Side-chain swaps in a minibinder against a Zhongshania Hpt domain

A lone histidine, the amino acid that gives Hpt domains their name, stands out in the mostly helical site on this target, an Hpt domain-containing protein from Zhongshania. All structures and binding effects here are computed predictions, with nothing measured in a lab.

Target sequence: MILDPLRVQDITQNKTKLITALAQLFLSELPDMINAVEHAFKQGDKKALSDNVHRLKSALGNFANSSYYQEVGALERNALEHDAAQWQQDWLTAKEKLNTLIIELKQMAGL

Starting minibinder, 69 residues: NPPYPAKTPASRRLLRALMRRLLRRALASGDLEEIEQAEQAVYRYFMRLGGPTPEERRLIARARRVINQ

This is the structural model for those sequences.
């Protein structure tokens, strides 16, 4: 499980309507954050890439398990001085896990 | 043992923003149960972070007035 359901439960006091609303708000922001990361990578803008991964990582700190949060942290640290092909491969792996987190959060939220 | 809400300053700022949006969404819904639940969870979270900002205090006060009408 990529999601940390205990963080979500603690934040919302396990109130069903709040879990649904919080999930919808977070999930509505994810496409723009993902697009910003991928755009910066395509442009070769390593500063923007680092900044955009930092934003995604920071948002995930409220929803993701510790292991996945650290995995995204490594993408941030590696953004400035990376082999582009290796970074992209690591990003695609992390993105698959992010898609899993989306499914898990939707399931928890009844979406 | 659930972890405390987000441990980094950046994660805390993002969650505070989400919590403000959560309470504003509840207010816009007009659902008193949702407003009350949101106010309780949101205020509790702000207090864990050392208390609400002036903007957050005004938002909480608005919600409480609706709940108490």
């Amino acid at each position: 499980m990529i999601l940390d359901p205990l963080r979500v439960q603690d934040i919302t006091q396990n109130k069903t309507k709040l879990i649904t609303a919080l999930a919808q708000l977070f999930l509505s922001e994810l496409p723009d954050m993902i697009n910003a990361v991928e755009h910066a990578f395509k442009q070769g803008d390593k500063k923007a890439l680092s900044d955009n991964v930092h934003r995604l990582k920071s948002a995930l700190g409220n929803f993701a398990n510790s292991s996945y949060y650290q995995e995204v942290g490594a993408l941030e640290r590696n953004a400035l001085e990376h082999d582009a092909a290796q970074w992209q491969q690591d990003w695609l792996t992390a993105k698959e896990k992010l898609n899993t987190l989306i499914i898990e959060l939707k399931q928890m939220a009844g979406l | 043992n659930p972890p405390y809400p987000a441990k980094t300053p950046a994660s805390r700022r993002l969650l505070r923003a989400l919590m403000r949006r959560l309470l504003r969404r509840a207010l816009a819904s007009g659902d008193l149960e949702e407003i009350e639940q949101a106010e309780q969870a949101v205020y509790r979270y702000f207090m864990r972070l050392g208390g609400p900002t002036p903007e957050e205090r005004r938002l909480i006060a608005r919600a409480r007035r609706v709940i108490n009408q």

The binder's first helix lays leucines against target I11, L22, L25 and F63, while its second helix brings polar side chains to target D10, Q13 and K15. Each trial is compared with the parent, meaning the best design so far.

Trial 1, A10I in the first helix, is predicted to weaken binding. The alanine grazes target H54 and S58, and isoleucine only grazes H54. The pose shifts, costing binder S11 its hydrogen bond to the target S58 backbone and binder L14 its contact with target A59. The branched side chain may fit poorly here, and the parent stays.

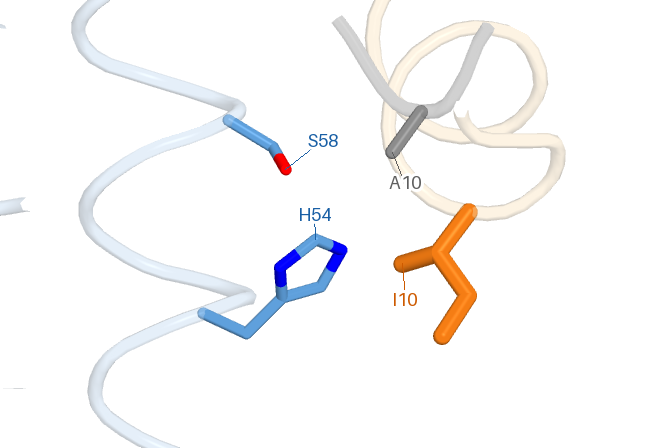
A10I near target H54 and S58, with the old side chain gray, the new one orange and target residues blue. The close-ups each come from a single predicted structure, whose polar contacts are dashed; the text counts only contacts that most of the models share.

Trial 2 makes the neighboring swap S11D, which is predicted to strengthen binding. Serine's hydrogen bonds with target S58 and N62 give way to one from aspartate to target H54. A carboxylate is a good acceptor for histidine, which may explain the gain, although packing also changes further along the helix. This becomes the parent.

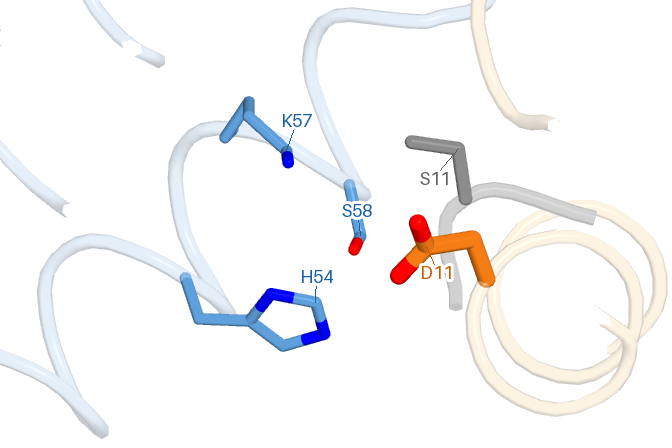
S11D with target H54, K57 and S58, the old binder laid onto the new pose.

In trial 3, Y45Q in the second helix leaves predicted binding about the same. Tyrosine rests against target I11 and hydrogen-bonds to N62, whereas glutamine merely brushes D10 and I11. Binder D11 loses its histidine bond, but a new salt bridge from binder E33 to target K17 may compensate. The swap is not kept.

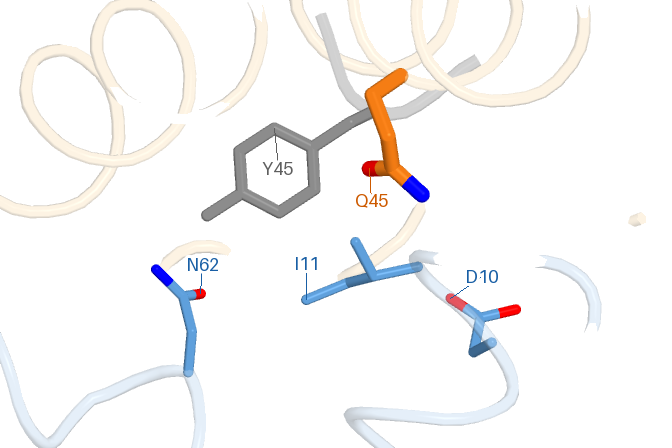
Y45Q beside target D10, I11 and N62.

Trial 4, P5G+E36R, is predicted to make little difference. In the binder's opening loop, proline lies against target Y69, which glycine hardly reaches. Position 36, in the second helix, has no lasting target contact with either charge, which probably makes the reversal harmless. The parent is unchanged.

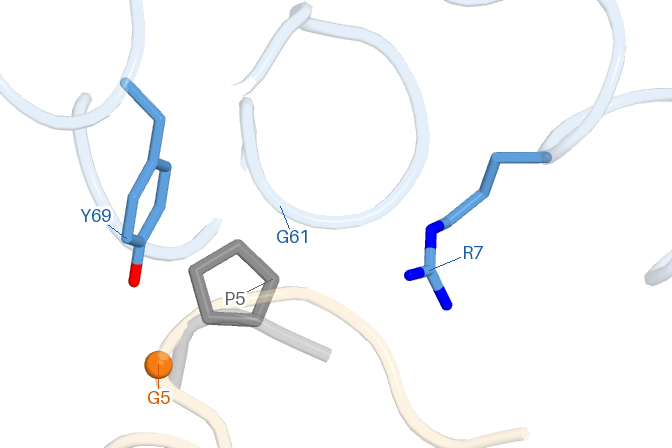
P5G with target R7, G61 and Y69.

With E33D in trial 5, predicted binding again holds level. Neither acid makes a steady target contact from this second-helix position, so shortening the side chain while keeping its charge seems to disturb little. Glutamate stays.

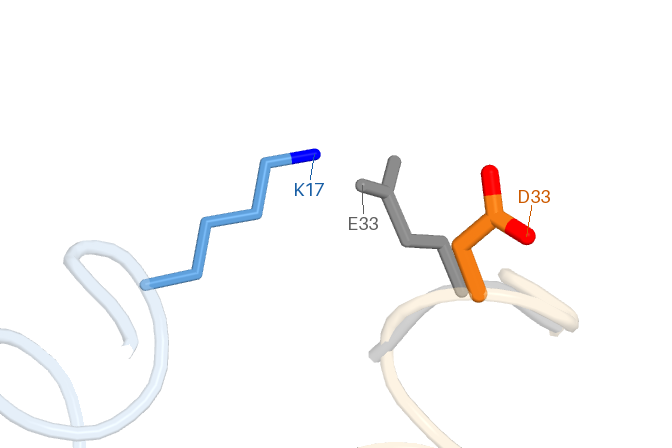
E33D near target K17.

Trial 6 combines R21H+R25F in the first helix and is predicted to weaken binding greatly. In the parent, R21 forms a salt bridge with target E29, R25 hydrogen-bonds to target Q24, and both lean on target L25. The variant cannot be placed reliably and is dropped. The rings plausibly lack arginine's reach and dependable charge, but the blame cannot be divided between the swaps.

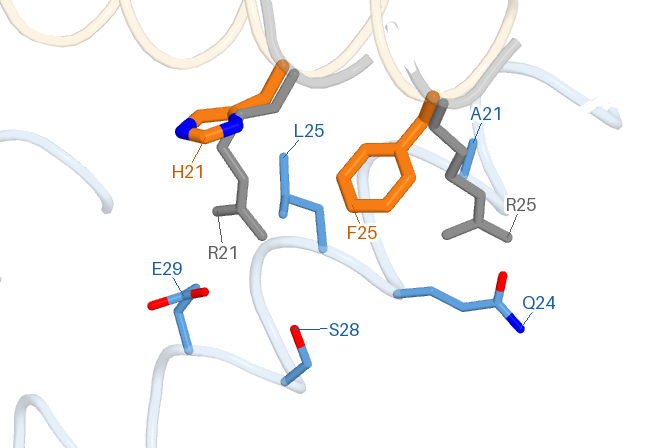
R21H+R25F with target A21, Q24, L25, S28 and E29.

Trial 7, R44K in the second helix, is predicted to weaken binding. Arginine holds target D10 through a salt bridge and a hydrogen bond to its backbone, while lysine only skims D10 and Q13. Keeping the charge does not keep the contacts, though their loss may not be the whole explanation. The parent stands.

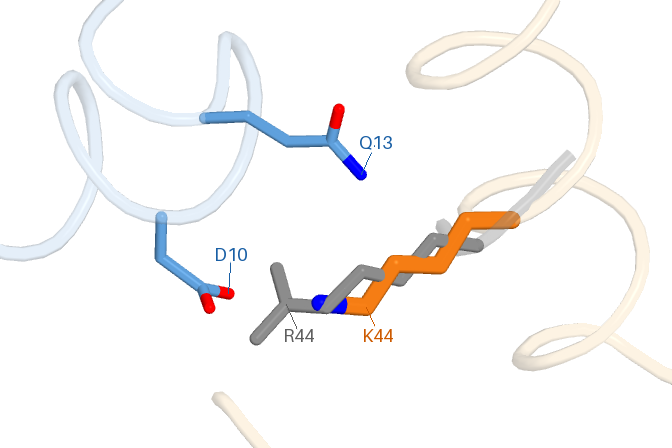
R44K beside target D10 and Q13.

In trial 8, D31Q in the loop between the helices is also predicted to weaken binding. Aspartate pairs with target K17, and neutral glutamine finds no stable partner. Binder E34 picks up a salt bridge to that lysine, apparently without making up the loss. Aspartate is retained.

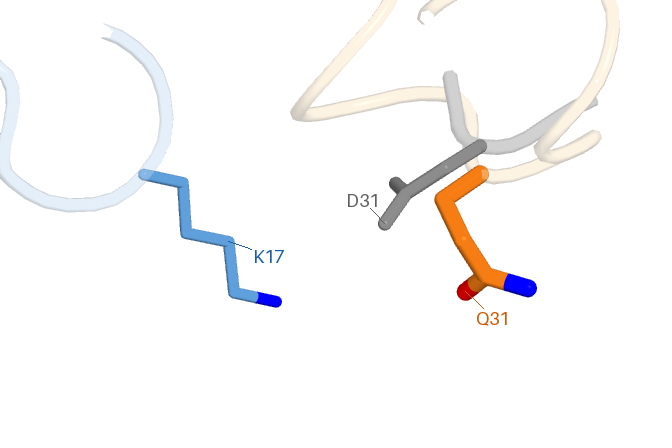
D31Q near target K17.

Trial 9 is Q37F in the second helix, and it is predicted to weaken binding sharply. Glutamine fits against target K15 and L18, but with phenylalanine no trustworthy complex emerges. A rigid ring may be too bulky for that space, so glutamine remains.

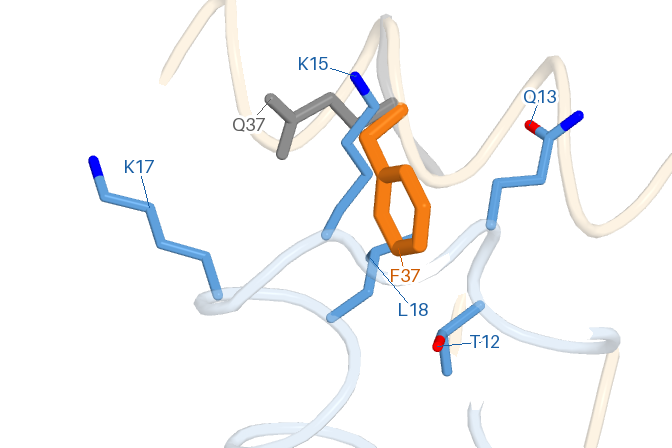
Q37F laid onto the earlier design's pose, with target T12, Q13, K15, K17 and L18.

Trial 10, E34L+Y45I in the second helix, is predicted to strengthen binding. Glutamate only brushes target L18 and A21, whereas leucine settles against both and against K17. Isoleucine gives up the tyrosine's contacts with target I11 and N62. The pose shifts, binder E33 gains a salt bridge to target K17, and binder D11 loses its bond to target H54. Covering a greasy patch with leucine is a plausible source of the gain, but neither swap is tested alone. Both enter the new parent.

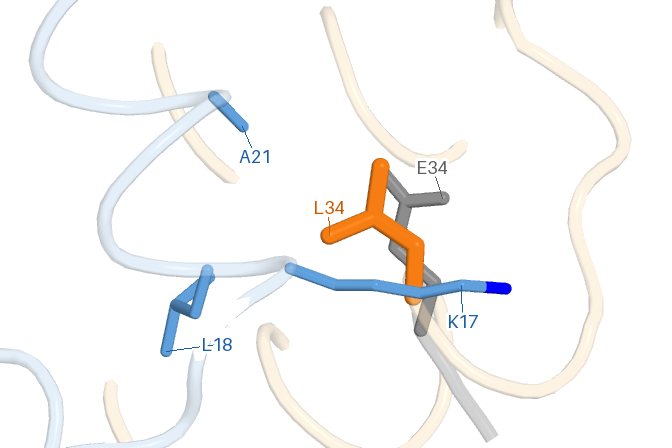
E34L with target K17, L18 and A21.

In trial 11, L18F in the first helix is predicted to strengthen binding further. The leucine touches target L22 and N62; phenylalanine keeps those and extends to target L25, F26 and F63. The larger ring seems to fill a hydrophobic pocket with an aromatic lining. Binder D11 also regains target H54, and binder Q37 hydrogen-bonds to the target L18 backbone, though binder M19 leaves target I11. The swap is carried forward.

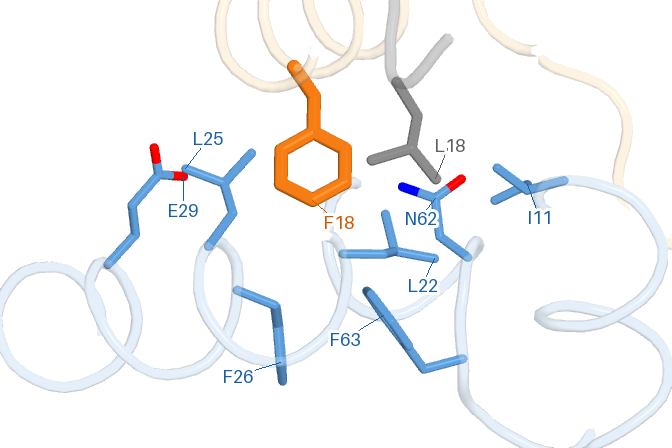
L18F among target I11, L22, L25, F26, E29, N62 and F63.

Trial 12, R48N in the second helix, has no clear effect on predicted binding. The salt bridge to target D10 disappears, with asparagine making no regular contact. That bridge may be worth little, or new packing by binder P5 and I45 may offset it. The parent keeps arginine.

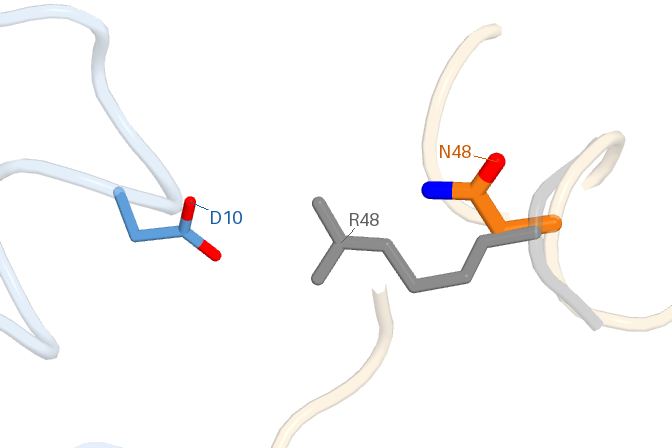
R48N near target D10.

Trial 13 pairs P2R+F18L and is predicted to weaken binding. In the opening loop, proline's contact with target D10 becomes a glancing one between arginine and target D4. Leucine at binder position 18 loses target F26 and F63, and the bond from binder D11 to target H54 goes too. This agrees with trial 11, although P2R may contribute. Neither swap is kept.

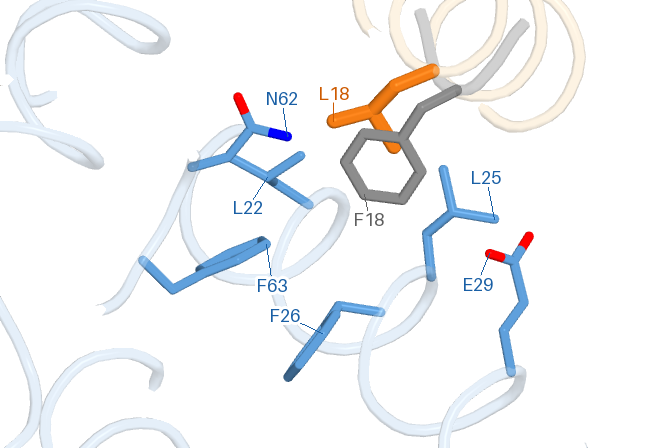
F18L with target L22, L25, F26, E29, N62 and F63.

Trial 14, L15F in the first helix, leaves predicted binding essentially unchanged. Leucine scarcely meets target N62, while phenylalanine sits against both I11 and N62, and binder M19 and I45 also reach target I11. The contacts do not explain why the added packing brings no gain. The parent stays.

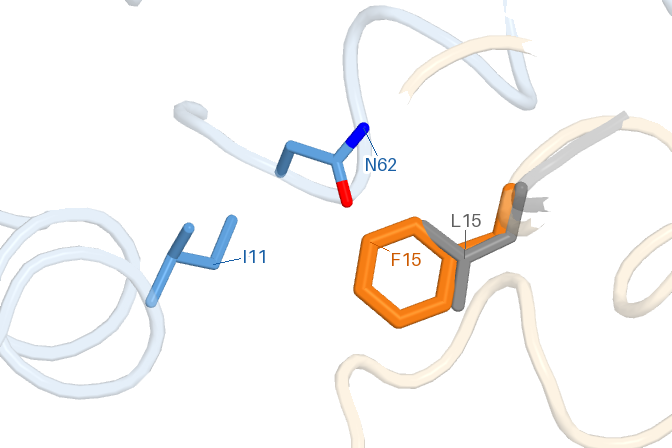
L15F beside target I11 and N62.

For Y4Q+R25L in trial 15, binding is predicted to stay about level. Glutamine gives up the loop tyrosine's contacts with target G61 and Y69. In the first helix, the new leucine keeps arginine's contact with target L25 but loses Q24. The lost contacts look dispensable, though the pair is not adopted.

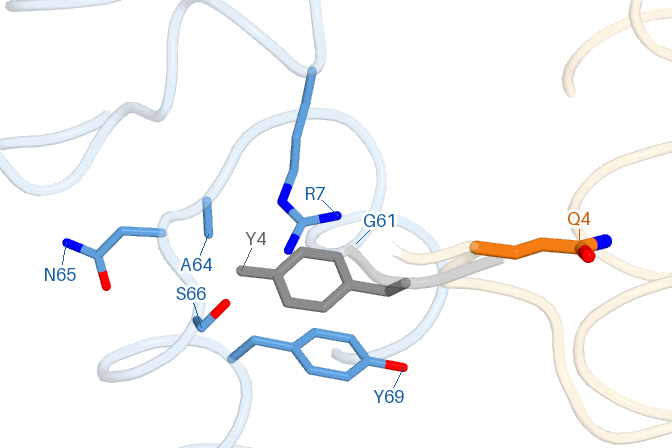
Y4Q with target R7, G61, A64, N65, S66 and Y69.

Trial 16, L22D in the first helix, is predicted to weaken binding severely. The binder's leucine nestles among target L18, A21, L22 and L25, and the aspartate variant has no dependable pose. The likely cause is the cost of burying a charge among nonpolar groups while losing their packing. Leucine stays.

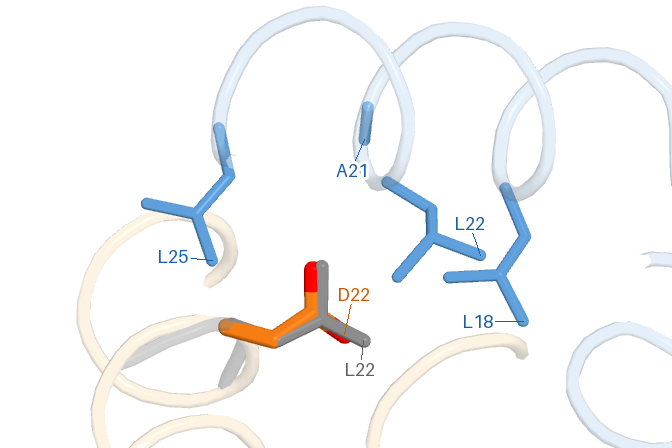
L22D laid onto the earlier design's pose, with target L18, A21, L22 and L25.

In trial 17, R44N is predicted to leave binding much as it is, and is not kept. In this parent, arginine hydrogen-bonds to the backbone of target D10 and I11 and lies against Q13. Asparagine holds none of these, while binder P5 gains target G61 and Y69. Since lysine does harm in the earlier parent, this position's value may depend on the surrounding design; lost contacts alone do not explain both results.

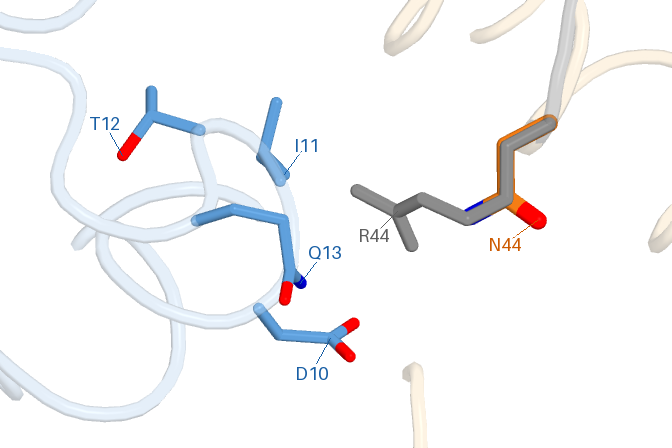
R44N with target D10, I11, T12 and Q13.

Trial 18, R25V, brings no appreciable change in predicted binding, and the parent stands. Arginine lies along target Q24 and L25, whereas valine only grazes L25, which binder R21 also lets go. Together with trial 15, this suggests position 25 tolerates smaller aliphatic side chains. It does not settle trial 6, which involves a bulkier ring and a different parent.

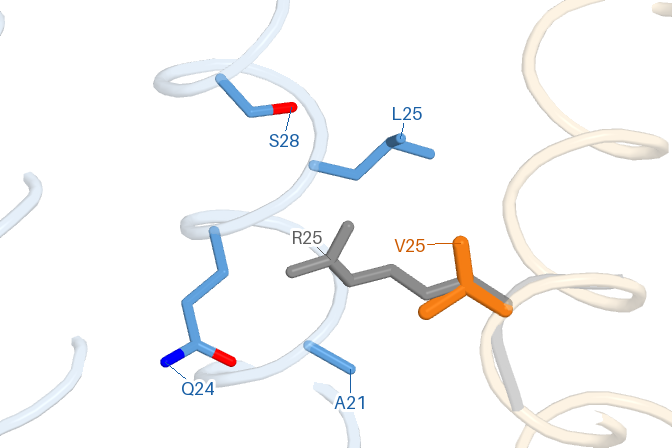
R25V near target A21, Q24, L25 and S28.

The best design overall comes from trial 11 and carries S11D+L18F+E34L+Y45I. It is predicted to bind far better than the start, with a confidently modelled interface.

Final sequence: NPPYPAKTPADRRLLRAFMRRLLRRALASGDLELIEQAEQAVYRIFMRLGGPTPEERRLIARARRVINQ

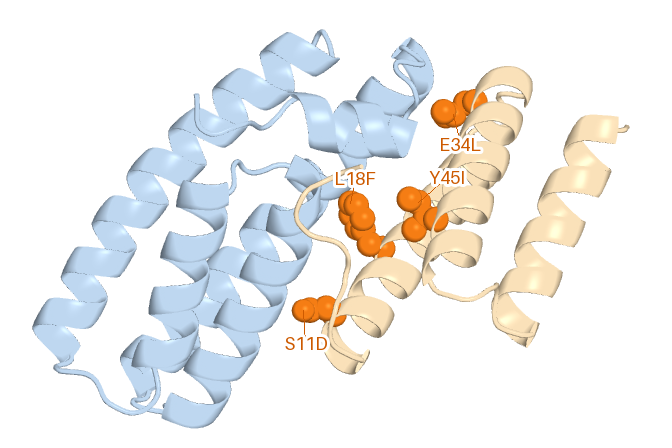
The whole final complex, with the target pale blue, the binder pale orange and side chains that differ from the start as orange spheres.

Against this target, the predictions favor a hydrophobic center: an aromatic ring at binder position 18 reaching target F26 and F63, and leucine at binder position 22 against target L18, A21, L22 and L25. Leucine at binder position 34 extends that surface, though its benefit is seen only alongside Y45I. Around the center they favor aspartate at 11 for target H54, aspartate at 31 for target K17, glutamine at 37 against target K15 and L18, and probably arginine at 21 for target E29.

Binder positions 4, 5, 15, 33, 36, 45 and 48 tolerate the swaps tried, as does 25 with leucine or valine, while 44 gives mixed results. The predictions argue against an acid at 22, a large ring at 37, isoleucine at 10, removing the charge at 31, and the R21H+R25F pair.